# Shaping a minibinder for an acyl carrier protein

Our target is an acyl carrier protein from Candidatus Binatus sp.: MPTTSIENIIREFLLQLPSARKVRNLKPGDSLFHRGLLDSQAVIHTVAFCEETFGIEIRDEEVVPENFESVRALSRLIKRAQAR

We start from this 92-residue minibinder: MKKKKKYIYFFFLRRLRFSGITDEDLSKLRYGSFEAIISLIENGLEVVEFTEGDYTVTVKLNSDDSSKADVTVTKGDETYSQTAPFYVKEVN

Co-folded model of the target and the binder:
């Protein structure tokens, strides 16, 4: 059975956003900004979701565009936060 | 004709430790603080104050580092303050 990865959990969450209504094939490296998946409210919801789901704290200095650029970028942030 | 959002703002108000605060209160305070930051930047304001229920929120640019926002939330005698960076991303 495939193991659910951090990337897959994040992708499934993002695809449930209203902005993802027509999005079907979201690759880990795809720009979430160019694909139109993230607006400012979505950033707030994404941070809250990640902290709750993975039991982590995302630092204020980490809520930056670079960490939300893609599913892969966000997964790397989550892994860094888990290692703290 | 507006085709898409031009800017995405990045700021996250931490969990507030006010007595009796609900998840709905926190959500409204987070969004309101976010809107206040946008207003500071877009309108060139020094401070924005708003109320949400019994909460009074004051948002201003940090005097030492204008890339940071100072958020102060009060309810009665309880006060919460957070200084945190915000970021603005232009999107096509």
């Amino acid at each position: 059975m495939p193991t659910t990865s951090i990337e897959n959990i994040i992708r499934e969450f993002l695809l449930q956003l209203p902005s993802a209504r027509k999005v079907r094939n979201l690759k880990p490296g795809d720009s979430l900004f160019h694909r139109g998946l993230l607006d400012s409210q979505a950033v707030i919801h994404t941070v809250a979701f990640c902290e709750e789901t993975f039991g982590i704290e995302i630092r204020d200095e980490e809520v930056v565009p670079e960490n939300f650029e893609s599913v892969r970028a966000l997964s790397r942030l989550i892994k860094r936060a888990q290692a703290r | 004709m507006k085709k898409k959002k031009k800017y995405i703002y990045f700021f996250f108000l931490r969990r507030l430790r006010f007595s009796g605060i609900t998840d709905e209160d926190l959500s409204k305070l987070r969004y309101g603080s976010f809107e206040a930051i946008i207003s500071l930047i877009e309108n060139g304001l020094e401070v924005v104050e708003f109320t949400e229920g019994d909460y009074t929120v004051t948002v201003k640019l940090n005097s030492d580092d204008s890339s940071k926002a100072d958020v102060t939330v009060t309810k009665g005698d309880e006060t919460y303050s957070q200084t945190a960076p915000f970021y603005v991303k232009e999107v096509n």

The site has a hydrophobic patch formed by the target's Phe33, Val43, Val63, Val64, Pro65 and Phe68, and binder Phe10 rests against it. A binder loop lays Phe12 on target Ile44, Val47 and Ala48, and pairs Arg14 with target Glu51 and Asp60. The binder's first helix covers target Ser40, Gln41 and Ile44, while its fifth and sixth strands run past target Asp60 and Pro65.

However believable they seem, all the structures and binding effects here are computed, not measured. At each step, a script mutates the parent, meaning the best design so far. Mutations always refer to the binder.

## The hydrophobic patch and its rim

We begin with Tyr9→Val/Phe10→Trp/Ala84→Leu, which is predicted to bind more weakly. Val9 keeps the hydrogen bond to target Ser40, as a backbone interaction can, and Leu84 still meets target Asp60. Trp10 covers the same patch, but the binder shifts and its Ile8 leaves target Phe33 and Asp39. Perhaps the larger ring fits only by displacing its neighbours.

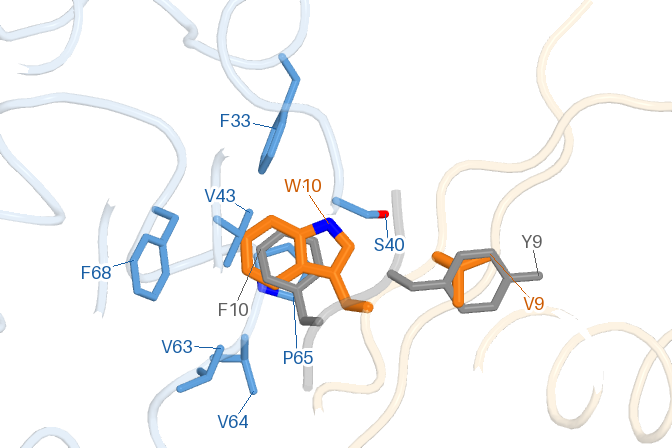
Phe10→Trp and Tyr9→Val, with old side chains gray, new ones orange, and target residues including Phe33, Ser40 and Phe68 blue. Each close-up shows one of several predicted models, with close polar atoms joined by dashes; some don't hold up in repeat predictions, and the text doesn't count them.

With Tyr87→Val/Lys89→Leu, predicted affinity is higher, and this becomes the parent. On the sixth strand, Val87 gives up target Val64 but keeps Pro65, while Leu89 touches target Phe33 and Pro65 as lysine did. Compact, nonpolar side chains may suit this rim, though we cannot credit either mutation alone.

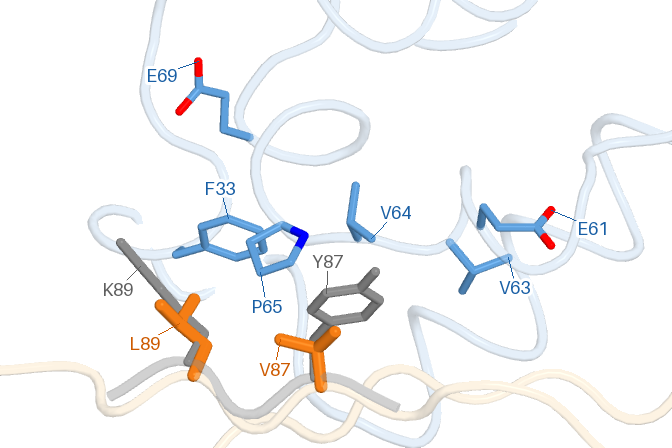
Tyr87→Val and Lys89→Leu beside target Phe33, Val64 and Pro65.

At the same positions, Val87→Ala/Leu89→Ile makes binding far less likely, by the model. Both parent residues lean on target Pro65, but the variant cannot be placed reliably. Alanine may be too short, or isoleucine's branching awkward beside target Phe33.

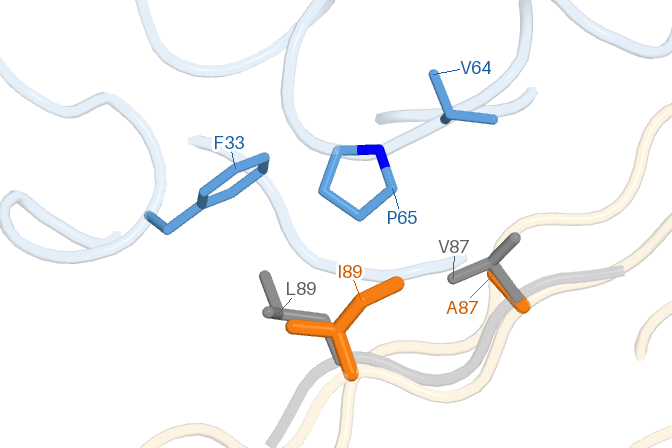
Val87→Ala and Leu89→Ile, overlaid on the parent's pose, near target Phe33, Val64 and Pro65.

Next comes Phe11→Met/Arg30→Asn/Phe34→Trp/Val87→Ala, and predicted affinity falls sharply. In the parent, Arg30 and Phe34 both cover target Ile44, which Phe11 only grazes. No dependable complex emerges to show what replaces those contacts. Ala87 recurs from the previous step, which makes it a suspect, but it is not isolated.

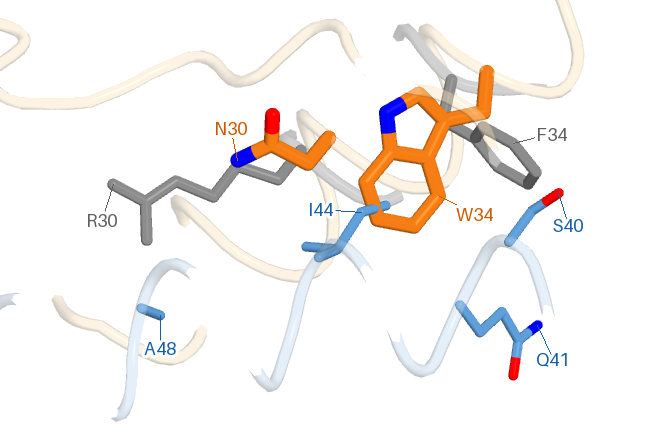
Phe34→Trp and Arg30→Asn, superimposed on the parent's pose, by target Ser40, Gln41 and Ile44.

Phe10→Trp/Thr83→Glu/Leu89→Tyr/Val91→Trp is also predicted to bind much more weakly, with its position on the target unresolved. Three bulkier side chains could crowd target Phe33, and Glu83 might be repelled by target Asp60, which threonine only brushes.

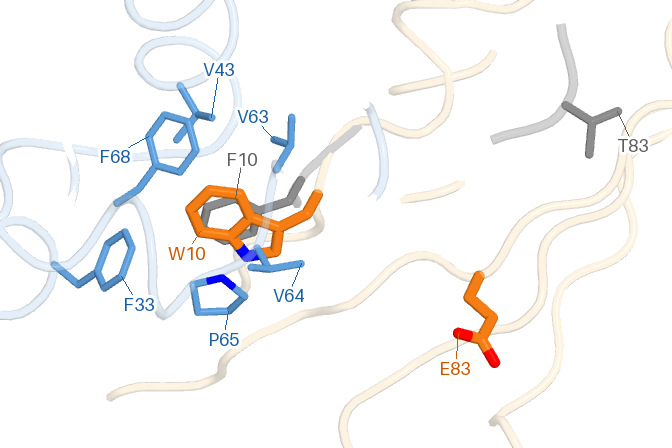
Phe10→Trp and Thr83→Glu with target Phe33, Val63 and Phe68.

## The loop and the acidic edge

Phe12→Tyr/Tyr31→Phe/Leu89→Lys lowers predicted affinity. Tyr12 gains a hydrogen bond to target Glu51 but leaves Ile44 and Ala48, while binder Arg14 loses target Glu51 and the Ile58 backbone. Phe31 adds target Ile44, and Lys89 keeps leucine's partners. The new hydrogen bond may not repay the lost salt bridge.

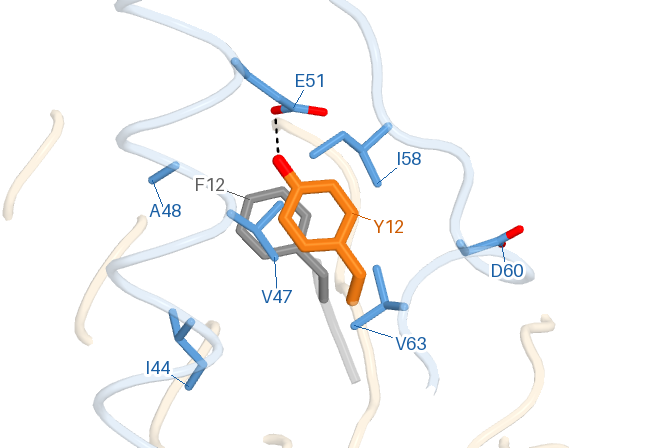
Phe12→Tyr among target Val47, Glu51, Ile58 and Val63.

For Phe11→Ser/Phe12→Leu/Arg14→Met/Phe34→Val, the model finds binding far less likely. The binder shifts, and its Arg15 takes over Arg14's polar contacts. Ser11 and Met14 meet target Val63 and Val47 respectively, but Leu12 scarcely reaches target Ile44, and binder positions 31, 34, 84 and 85 lose their contacts. Salt bridges apparently cannot make up for so much lost packing.

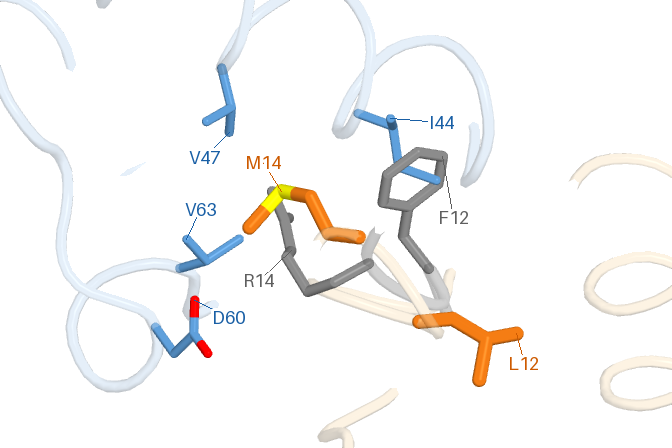
Arg14→Met and Phe12→Leu near target Ile44, Val47 and Asp60, with the parent laid onto the new pose.

Now take Phe12→Lys/Phe34→Leu/Pro85→Arg, which is predicted to bind much more tightly and becomes the parent. Lys12 lays its carbon chain along target Val47 and Val63, and takes over the Glu51 salt bridge and Ile58 backbone hydrogen bond from binder Arg14. A greasy stem with a positive tip plausibly suits this border between nonpolar and acidic surface.

The credit may be shared, though. Leu34 adds target Gln41 to Ser40 and Ile44, and Arg85 lies against target Glu61 where proline met Asp60. Binder Glu35 also gains a hydrogen bond to target Gln41.

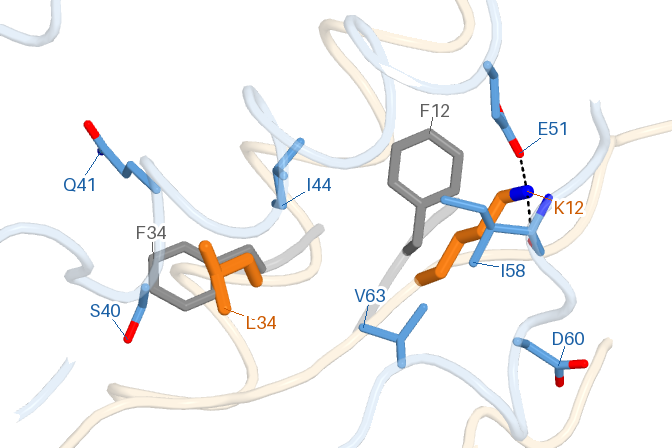
Phe12→Lys and Phe34→Leu with target Gln41, Ile44, Glu51 and Ile58.

## The first strand and its neighbours

Predicted affinity is far lower with Phe10→Tyr/Phe11→Leu/Glu35→Gln, and the model settles on no clear arrangement. Tyrosine may bury a hydroxyl in the hydrophobic patch without a partner. However, the step also alters binder Phe11, a marginal contact, and the side chain that bonds to target Gln41.

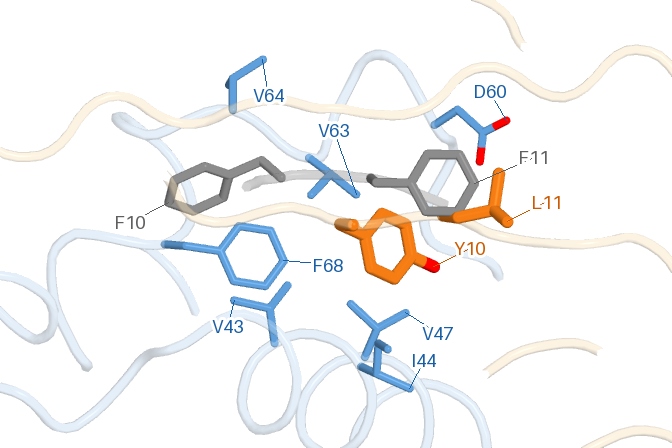
Phe10→Tyr and Phe11→Leu by target Val43, Ile44, Val63 and Phe68.

Ile8→His/Tyr31→Glu is much less likely to bind, by the model. Isoleucine sits against target Phe33 and Asp39, whereas histidine only skims that area. Glu31 hydrogen-bonds to target His45 but gives up Ile44. Both mutations trade nonpolar contact for polarity, which may be the cost.

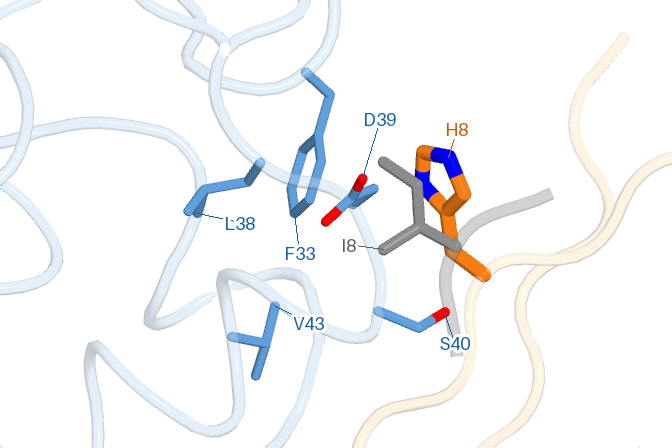
Ile8→His beside target Phe33, Leu38, Asp39 and Ser40.

Ile8→Leu/Tyr9→Ser/Lys12→Met brings a large drop in predicted affinity. We have no trustworthy new contacts to inspect. Methionine resembles lysine's stem but cannot form its salt bridge with target Glu51, and the other mutations might unsettle the strand beside target Asp39 and Ser40.

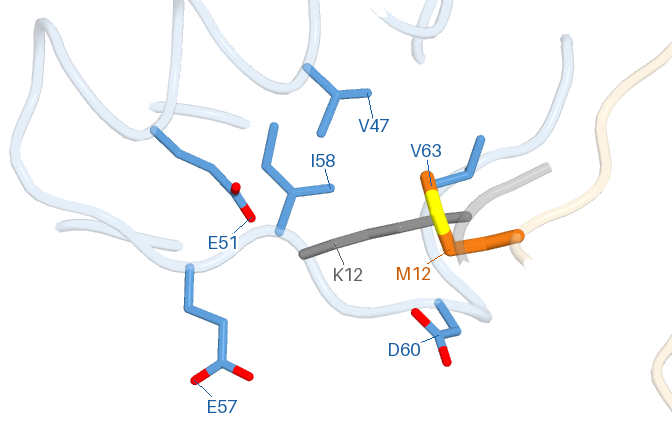
Lys12→Met near target Val47, Glu51, Ile58 and Asp60.

With Ile8→Thr/Phe11→Trp/Ile38→Tyr, binding is again predicted to be far weaker, and the docking is uncertain. Threonine offers target Phe33 less nonpolar surface. Binder Phe11 and Ile38 hardly reach the target in the parent, so their contacts explain little.

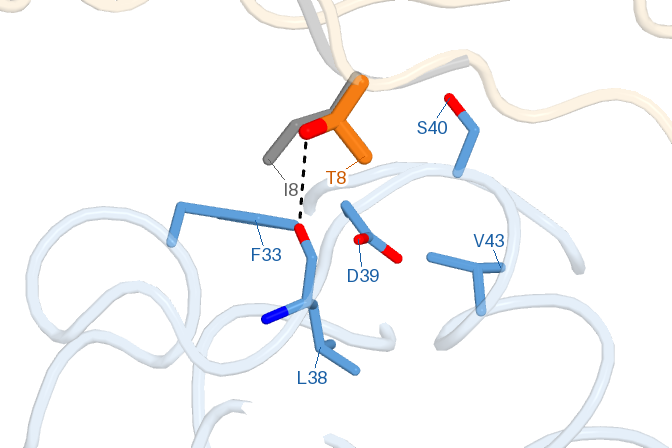
Ile8→Thr with target Phe33, Leu38 and Asp39.

Phe10→Ile/Lys12→Val/Arg85→His leaves predicted affinity much lower. Ile10 stays in the patch but misses target Val64 and Phe68. Val12 makes nonpolar contacts without the bonds to target Glu51 and Ile58, and His85 loses target Glu61. Shorter reach could matter at all three positions.

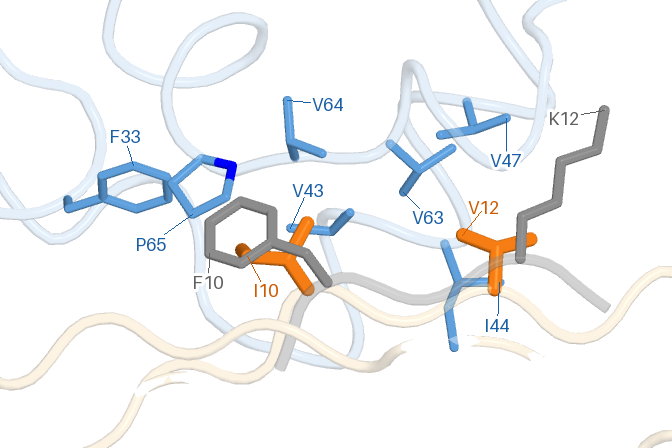
Phe10→Ile and Lys12→Val against target Phe33, Val43, Val47 and Val63.

## The helix face and the adjoining strand

Met1→Asn/Ser27→Leu/Tyr31→Leu/Leu89→Lys is predicted to bind more tightly, so we carry all four forward. Leu27 reaches target His45, where serine had no lasting contact, and Leu31 adds His45 while keeping Gln41 and Ile44. Binder Ile8 also picks up target Leu38. Since Asn1 makes no stable contact and Lys89 keeps leucine's partners, broader helix packing is the likeliest explanation.

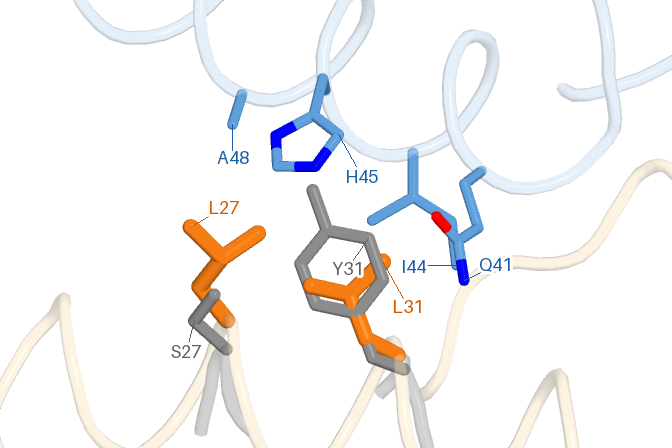
Ser27→Leu and Tyr31→Leu facing target Gln41, Ile44 and His45.

By the model, Phe10→Arg/Leu31→Met/Ile38→Met is far less likely to bind, and no convincing complex forms. The methionines replace one helix residue that covers target Ile44 and another that grazes Ser40. The stronger suspect is arginine, whose charge would be costly to bury in the hydrophobic patch.

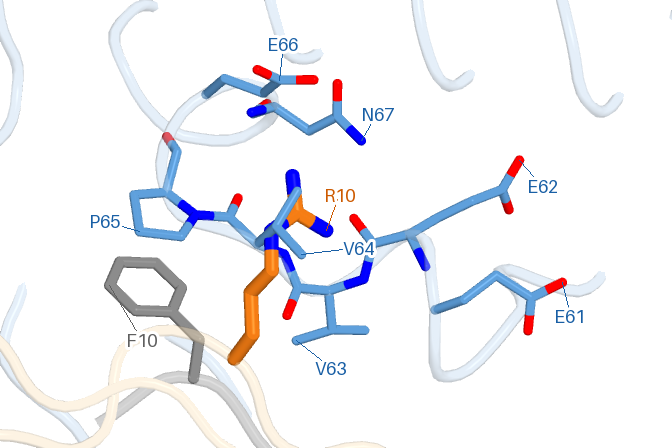
Phe10→Arg, overlaid on the parent's pose, near target Val63, Val64 and Pro65.

Lys6→Tyr/Ile8→Tyr gives lower predicted affinity. Position 6 has no lasting target contact before or after. Tyr8 keeps isoleucine's partners and adds hydrogen bonds to the backbone of target Phe33 and Leu38, so the contacts do not explain the decline.

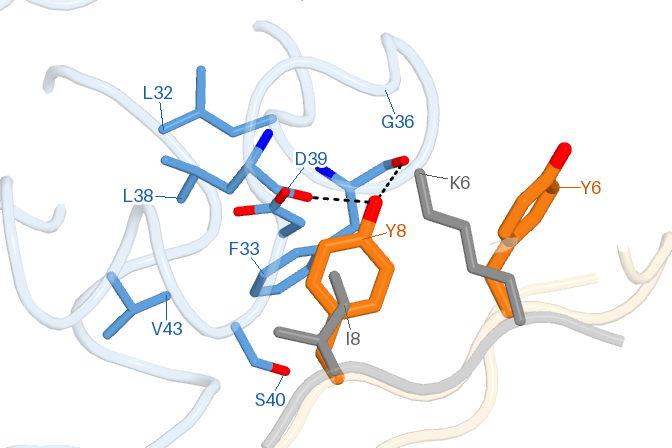
Ile8→Tyr and Lys6→Tyr with target Phe33, Leu38 and Asp39.

## The whole interface

The best design carries Met1→Asn/Phe12→Lys/Ser27→Leu/Tyr31→Leu/Phe34→Leu/Pro85→Arg/Tyr87→Val, with position 89 back at lysine. It is predicted to bind far more tightly than the start, through a confidently modelled interface.

Here is its sequence: NKKKKKYIYFFKLRRLRFSGITDEDLLKLRLGSLEAIISLIENGLEVVEFTEGDYTVTVKLNSDDSSKADVTVTKGDETYSQTARFVVKEVN

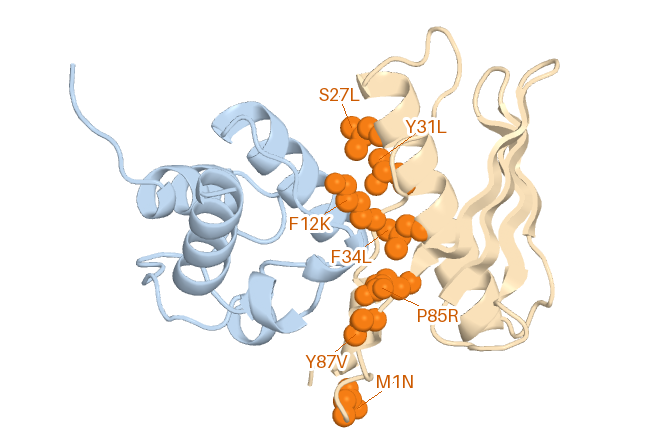
The final complex, with the target pale blue, the binder pale orange, and side chains that differ from the start as orange spheres.

So what does this target want? Every step combines mutations, so our answers are inferences. At the centre, the predictions favor binder Phe10 in the hydrophobic patch, Ile8 beside it, and a backbone hydrogen bond from position 9 to target Ser40. Along the acidic edge, they favor long, positive side chains: binder Lys12, Arg14 and Arg85, meeting target Glu51, Asp60 and Glu61 respectively.

On the binder's helix, they favor leucines at 27, 31 and 34, covering target Gln41, Ile44 and His45, with binder Glu35 bonding to Gln41. Beside target Pro65, valine serves at 87, while 89 appears to accept lysine or leucine.

The predictions disfavor combinations that replace binder Phe10 or Ile8, strip the charge from Lys12, or shrink position 87 to alanine. They also warn against choosing a design for an extra hydrogen bond alone, especially when it costs packing or a salt bridge.